# A nanobody against a phage tail assembly protein

The starting design was a 117-residue nanobody (VHH) directed at a phage tail assembly protein from Enterobacteriaceae. All structures and binding effects described here were computed, not measured.

Target sequence: MNKENVVTLDKPVVRGEQIIDQVTLMKPTAGTLRGVSLAAVANAEVDALIKVLPRMTAPMLTEQELAALELPDLVALAGKVVGFLSPSSAQ

Starting design: EVQLVESGGGLVQPGGSLRLSCAASGGTISTAVIGWFRQAPGKEREFVAAIVVSRGRTAYADSVKGRFTISADNSKNTAYLQMNSLKPEDTAVYYCAKSERNRITDWGQGTLVTVSS

Structure prediction before any mutation:
């Protein structure tokens, strides 16, 4: 389990008889963002995040589940997404 | 293997309160998520509440929010469900469950709660 790309949800997401408290963010490619404004993602716009996060989370979070997140959890996920857009530090 | 034993169920009038306990043995709950689920006759088992024991963070089904409180006591290796303002629709067998890494690994045998006049 790579801790750098794992978000521990402050409030677990419950799906049937599954309780999800840890979500891994997968590194996106340009294809991951297809159909979603890159600028909107870079600015952490909520609608853009809800569209892109299902393509980047393991276990996959649905748009309905993402829309129901409390803001601290959404912000934690957004931080990871935006962090993937930053280039590596210069040498 | 972890054994989970629920207790505290019984008959209670509408508006009353009950406290359920989920005692664990054979392993610790300190690193787990403990959940309560319930199954009414003829219905699928449904989520009630969960607690991330290490952080004390909780989640509740909408139908019980504001009335039920889940908690955990690591020193007793036990989780609790305080049920207030009980309604007839809360009648069910209540199960506790231990979840790790997003998977339920253990279920209790269940305790019956009946809310009736």
């Amino acid at each position: 389990m790579n801790k750098e790309n794992v978000v521990t949800l402050d409030k677990p997401v419950v799906r049937g008889e599954q309780i999800i408290d840890q979500v891994t963010l997968m590194k996106p490619t340009a294809g991951t963002l297809r159909g979603v404004s890159l600028a909107a993602v870079a600015n952490a716009e909520v609608d853009a995040l809800i569209k892109v996060l299902p393509r980047m989370t393991a276990p996959m979070l649905t748009e309905q589940e993402l829309a129901a997140l409390e803001l601290p959890d959404l912000v934690a996920l957004a931080g990871k997404v935006v962090g993937f857009l930053s280039p590596s530090s210069a040498q | 293997e972890v054994q989970l034993v629920e207790s505290g169920g019984g008959l209670v009038q509408p508006g009353g309160s009950l406290r359920l306990s989920c005692a664990a043995s054979g392993g610790t709950i300190s690193t787990a998520v403990i959940g309560w689920f319930r199954q009414a006759p003829g219905k699928e088992r449904e989520f009630v509440a969960a607690i991330v024991v290490s952080r004390g963070r909780t989640a509740y089904a909408d139908s019980v929010k504001g009335r039920f409180t889940i908690s955990a006591d690591n020193s007793k290796n036990t989780a609790y469900l305080q049920m207030n303002s009980l309604k007839p629709e809360d009648t069910a067998v209540y199960y506790c469950a231990k979840s790790e890494r997003n998977r339920i690994t253990d279920w209790g045998q269940g305790t019956l709660v009946t809310v009736s006049s």

Numbering runs sequentially along each chain, without an antibody scheme. The nanobody sat on the target's strands and loops between L9 and Q22. Its CDR2 met target L9 to P12, while CDR1 and CDR3 covered E17 to Q22. In the binder's framework, F47 touched target V14, and F37, R45 and W107 gathered around target E17, with R45 forming a salt bridge.

Every replacement was made in the binder, and each design was compared with the parent sequence, meaning the best one so far.

## CDR2 and CDR3 at the target's D10 and E17–Q22

The first design combined R55G, R57Y and R101M. R55 and R57 had both formed salt bridges with target D10, R55 had also hydrogen-bonded to the target's L9 backbone, and R101 had made no lasting contact. The predicted effect on binding was unfavorable. G55 lost touch with the target, Y57 lay against D10, and M101 only grazed target D21. Leaving the D10 carboxylate without either positive partner was the likely cost.

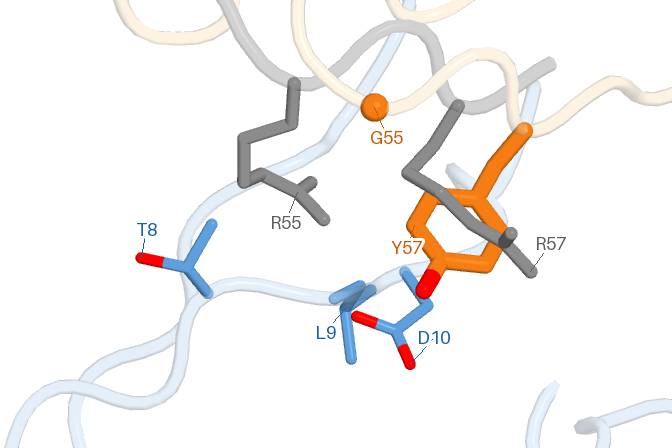
R55G and R57Y near target T8, L9 and D10, with old side chains gray, new ones orange and target residues blue. The close-ups each come from a single predicted structure, whose polar contacts are dashed; the description keeps to bonds found in a majority of the models.

R55T came with N102G, replacing an asparagine that had touched target I20 and hydrogen-bonded to Q18, D21 and Q22. This variant was predicted to lose much of its affinity. It could not be placed reliably on the target, perhaps because threonine lacks arginine's charge and reach, while glycine has no amide to offer the target's backbone.

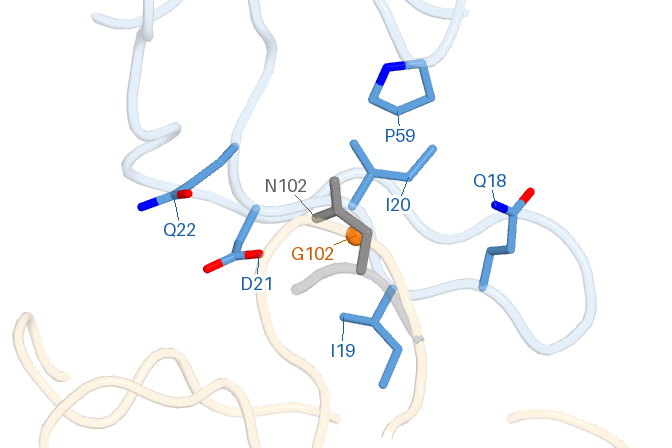
N102G beside the target's Q18–Q22 stretch and P59.

R57Y was then paired with I104R, changing residues that had rested on target D10 and E17, respectively. The prediction was strongly unfavorable, and the binding position was uncertain. An arginine near E17 might look complementary, but binder R45 already paired with that glutamate, so a second positive charge may have been hard to accommodate.

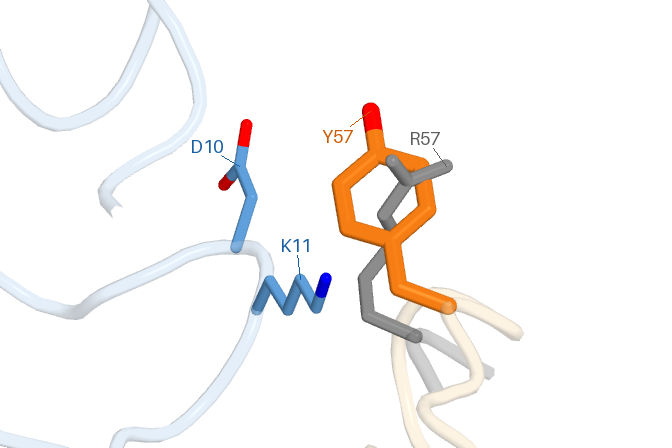
R57Y next to target D10 and K11.

A59K, N102M and I104H changed the binder's contacts with target K11, the Q18–Q22 stretch and E17, respectively. Predicted binding worsened sharply, with no dependable arrangement of the complex. The new lysine may have repelled K11, and methionine cannot reproduce asparagine's side-chain hydrogen bonds.

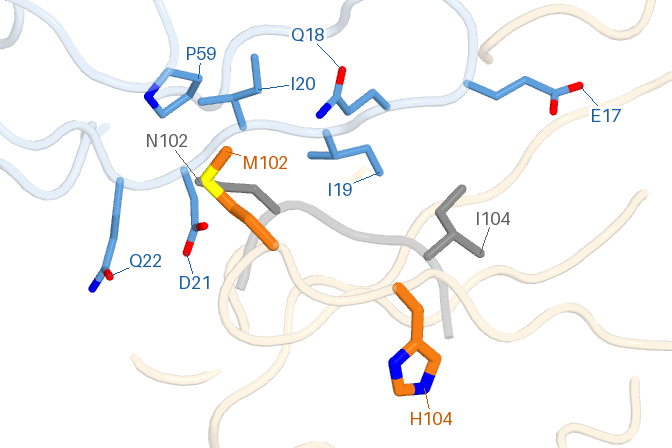
N102M and I104H along target E17–Q22 and P59.

T58Q and I104P replaced a threonine that had brushed target K11 and the isoleucine against E17. The computed call was worse. Both new residues kept those contacts, but binder N102 lost its backbone hydrogen bond to target Q18. Proline restricts the backbone and may have bent CDR3 out of register.

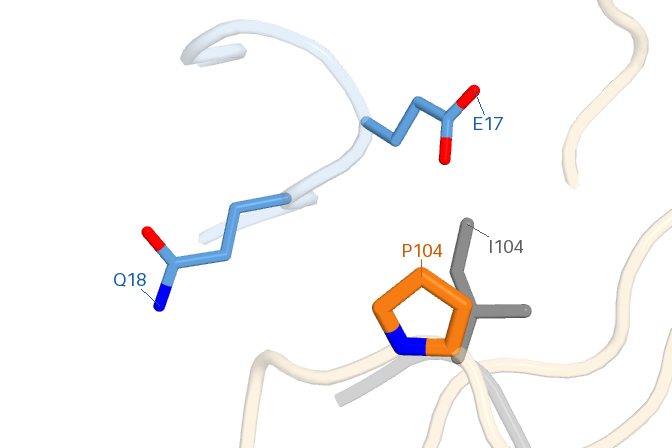
I104P near target E17 and Q18.

## CDR1 and CDR2 around the target's P12 and I19

V33E and R55N altered a valine lying against target I19 and D21 and the arginine paired with D10. The modelled verdict was a large loss, and no trustworthy pose emerged. Glutamate would have put a negative charge between a hydrophobic residue and an aspartate, while asparagine could not preserve the salt bridge.

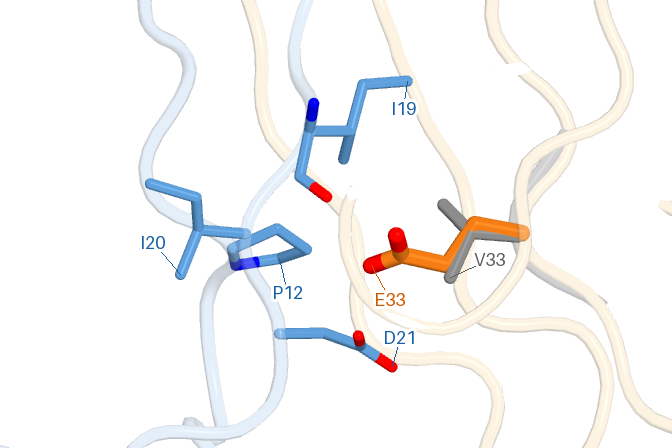
V33E, laid onto the parent's pose, among target P12, I19, I20 and D21.

V52H and T58S replaced a valine touching target P12 and the threonine near K11. The predicted effect was favorable, and this design became the parent sequence. H52 reached target T8 as well as P12, while S58 stayed marginal. Binder V33 gained contact with P12 and R55 with T8 and D10, and binder K65 no longer sat near the like charge of target K11. Broader packing apparently outweighed the loss of R57's salt bridge to D10 and a loosening of I104 from E17.

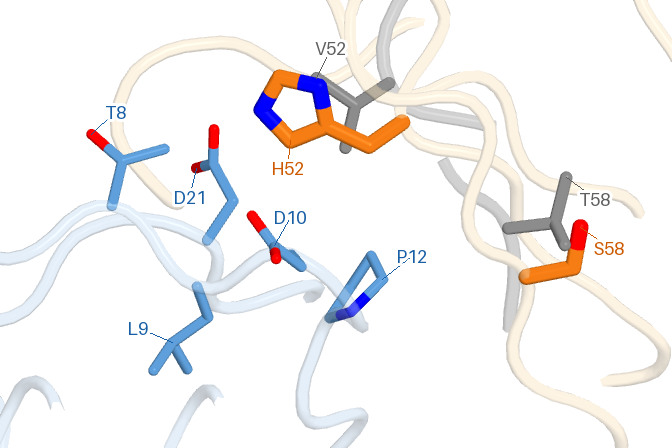
V52H and T58S with target T8, L9, D10, P12 and D21.

V33L and N102K changed the valine now nestled among target P12, I19 and D21 and the asparagine bonded along Q18–Q22. The variant was expected to bind far more weakly, and its placement was unreliable. Leucine may have been too long for the space, and lysine cannot both donate and accept hydrogen bonds as an amide does.

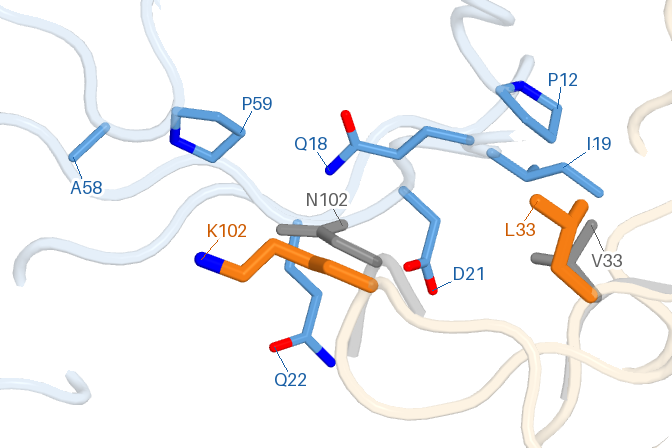
V33L and N102K, laid onto the parent's pose, near target P12, Q18, I19, D21 and Q22.

G35H and A59G replaced a glycine just within reach of target I19 and the alanine against K11. The prediction was very unfavorable. The binder shifted, with H35 skimming target P12, I19 and D21 and G59 forming a backbone hydrogen bond with D10. Binder R57 regained its salt bridge to D10 and F47 met P12, but V33 left P12 and I19, F37 left E17, and D62 approached the like-charged target E70. The bulky histidine may have pried the surfaces apart.

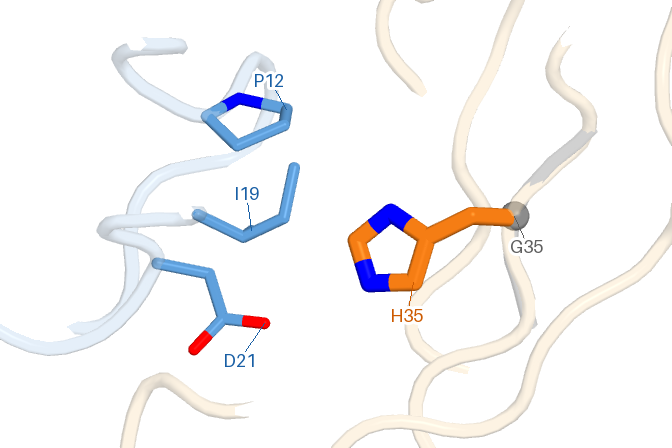
G35H near target P12, I19 and D21, with the parent laid onto the new pose.

## CDR3 and its neighbors along the target's E17–Q22

S58R, S99N and I104V changed a serine against target I19 (S99) and two residues with only glancing contacts, to K11 and E17. Predicted binding worsened. N99 kept the I19 contact and added a hydrogen bond to its backbone, while R58 and V104 remained peripheral. These contacts did not explain the decline.

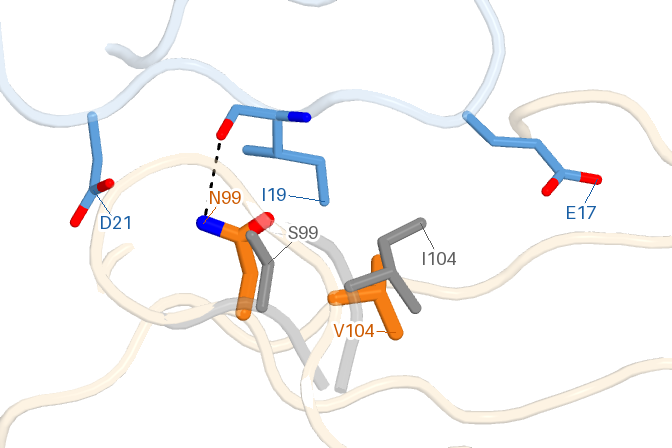
S99N and I104V with target E17, I19 and D21.

G35D and I104L replaced residues that had lightly touched target I19 and E17, respectively. The computed call was much worse, and the model could not settle on a complex. Burying a carboxylate beside hydrophobic I19 was a more plausible cause than the conservative change to leucine.

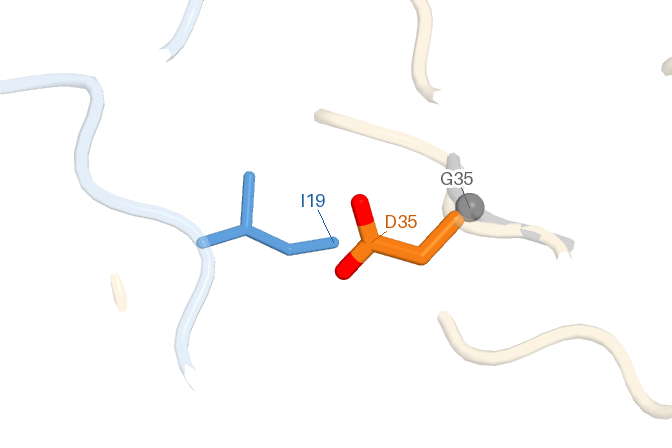
G35D beside target I19, laid onto the parent's pose.

A59M, R101K and N102K altered the alanine on target K11, an arginine at the fringe of D21 and Q22, and the hydrogen-bonding asparagine. The modelled verdict was a heavy loss, with no credible placement. Removing the amide again seemed a likely contributor, although methionine could also have crowded K11.

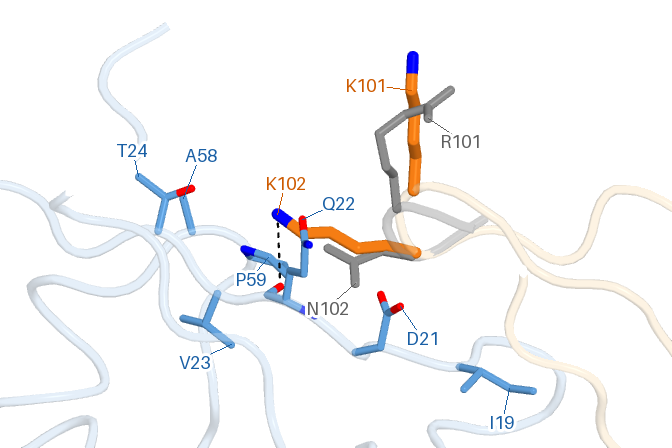
R101K and N102K near target I19, D21–T24, A58 and P59.

## CDR1 and CDR2 across the target's T8–D21

I34M and S58P replaced an isoleucine with no persistent target contact and the serine that brushed K11. The predicted effect was favorable, and both were carried into the parent sequence. Neither residue made a new contact. Better internal packing or a stiffer CDR2 was possible, but the interface offered no explanation.

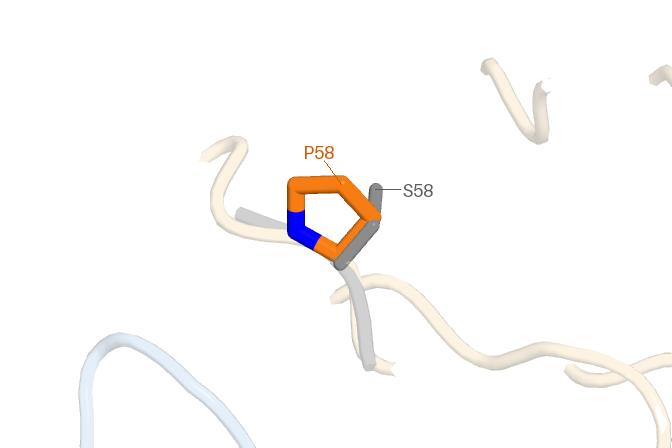
S58P, with no target residue close enough to be drawn.

V33Y and I104N changed the valine among target P12, I19 and D21 and the isoleucine at the edge of E17. The variant was predicted to suffer a large drop in affinity, and its pose was uncertain. As with glutamate and leucine, a longer side chain at position 33 may simply not have fitted.

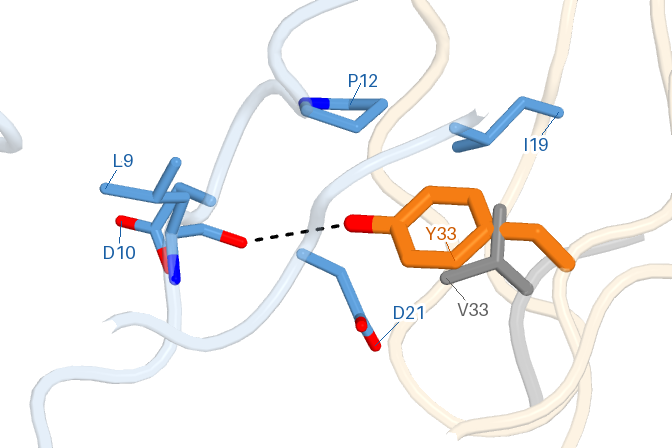
V33Y among target L9, D10, P12, I19 and D21.

G35A and R57S replaced the glycine near target I19 and an arginine that by then lay on D10 and K11 and formed a salt bridge with target E70. The prediction was favorable, making this the parent sequence. S57 kept both neighbors and hydrogen-bonded to E70, so a charge there appeared dispensable. A35 still only grazed I19, which gained contact with binder I104 and lost it with A50. A methyl group probably fitted where histidine and aspartate had not.

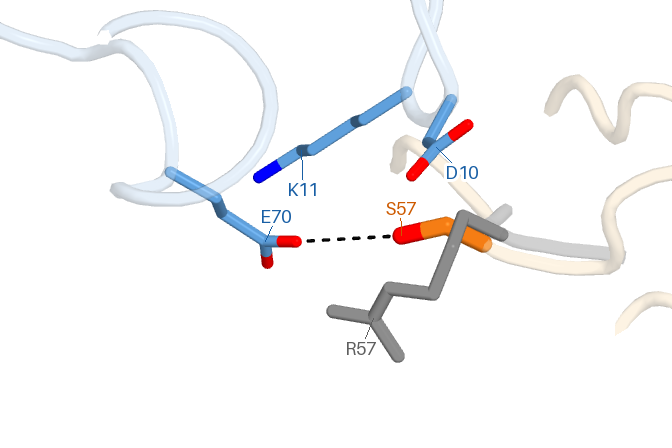
R57S with target D10, K11 and E70.

A50Y, H52F and P58V replaced an alanine now out of contact, a histidine that had come to rest on target D21, and the proline near K11. Predicted binding improved, and all three were kept. Y50 lay across target P12, V14 and I19 and hydrogen-bonded to the P12 backbone, while F52 spanned T8, P12 and D21. V58 formed a backbone hydrogen bond with K11, and S57 traded its bond to E70 for one to the D10 backbone. Binder V33 lost contact with P12, and A59 with K11. The likely benefit came from aromatic rings covering a hydrophobic patch, together with closer backbone pairing.

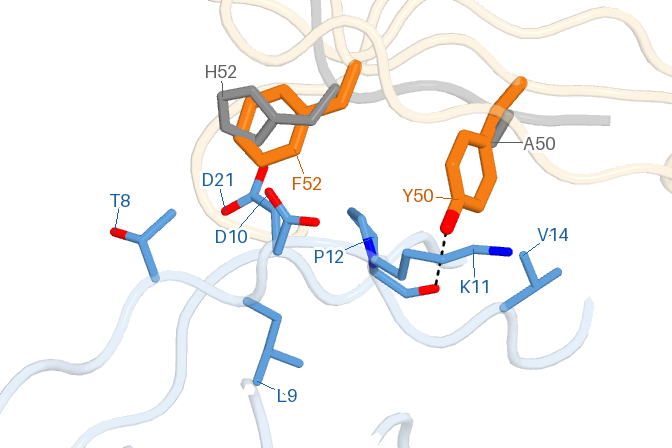
A50Y and H52F against target T8–P12, V14 and D21.

## The resulting complex

That design was the best overall, with a confidently modelled interface and much better predicted binding than the start. It carried I34M, G35A, A50Y, V52F, R57S and T58V.

Final design: EVQLVESGGGLVQPGGSLRLSCAASGGTISTAVMAWFRQAPGKEREFVAYIFVSRGSVAYADSVKGRFTISADNSKNTAYLQMNSLKPEDTAVYYCAKSERNRITDWGQGTLVTVSS

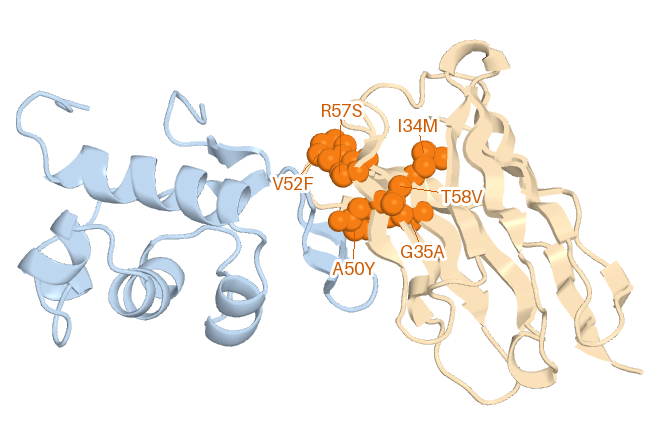
The final complex, with the target pale blue, the binder pale orange and side chains that differ from the start as orange spheres.

## What the target asks of a binder

Replacements were always made in groups, so single-position preferences remain inferences. The predictions favored aromatic side chains at binder positions 50 and 52, covering the target's P12, V14 and I19 patch and reaching T8. Beside them, they favored a compact valine at 33 and a small, uncharged residue at 35.

On the polar edges, the predictions favored R55 paired with target D10, a serine at 57 and valine at 58 bonding to the target's D10–K11 backbone, and N102 bonding along Q18–Q22. The binder's framework contacts, F47 on target V14 and F37, R45 and W107 around E17, were present in both the starting and final designs but were never varied.

The changes to avoid, by these predictions, were bulk or negative charge at binder positions 33 and 35, and loss of R55 or N102. Every design that altered binder A59, S99, R101 or I104 also fared worse, though always alongside other replacements.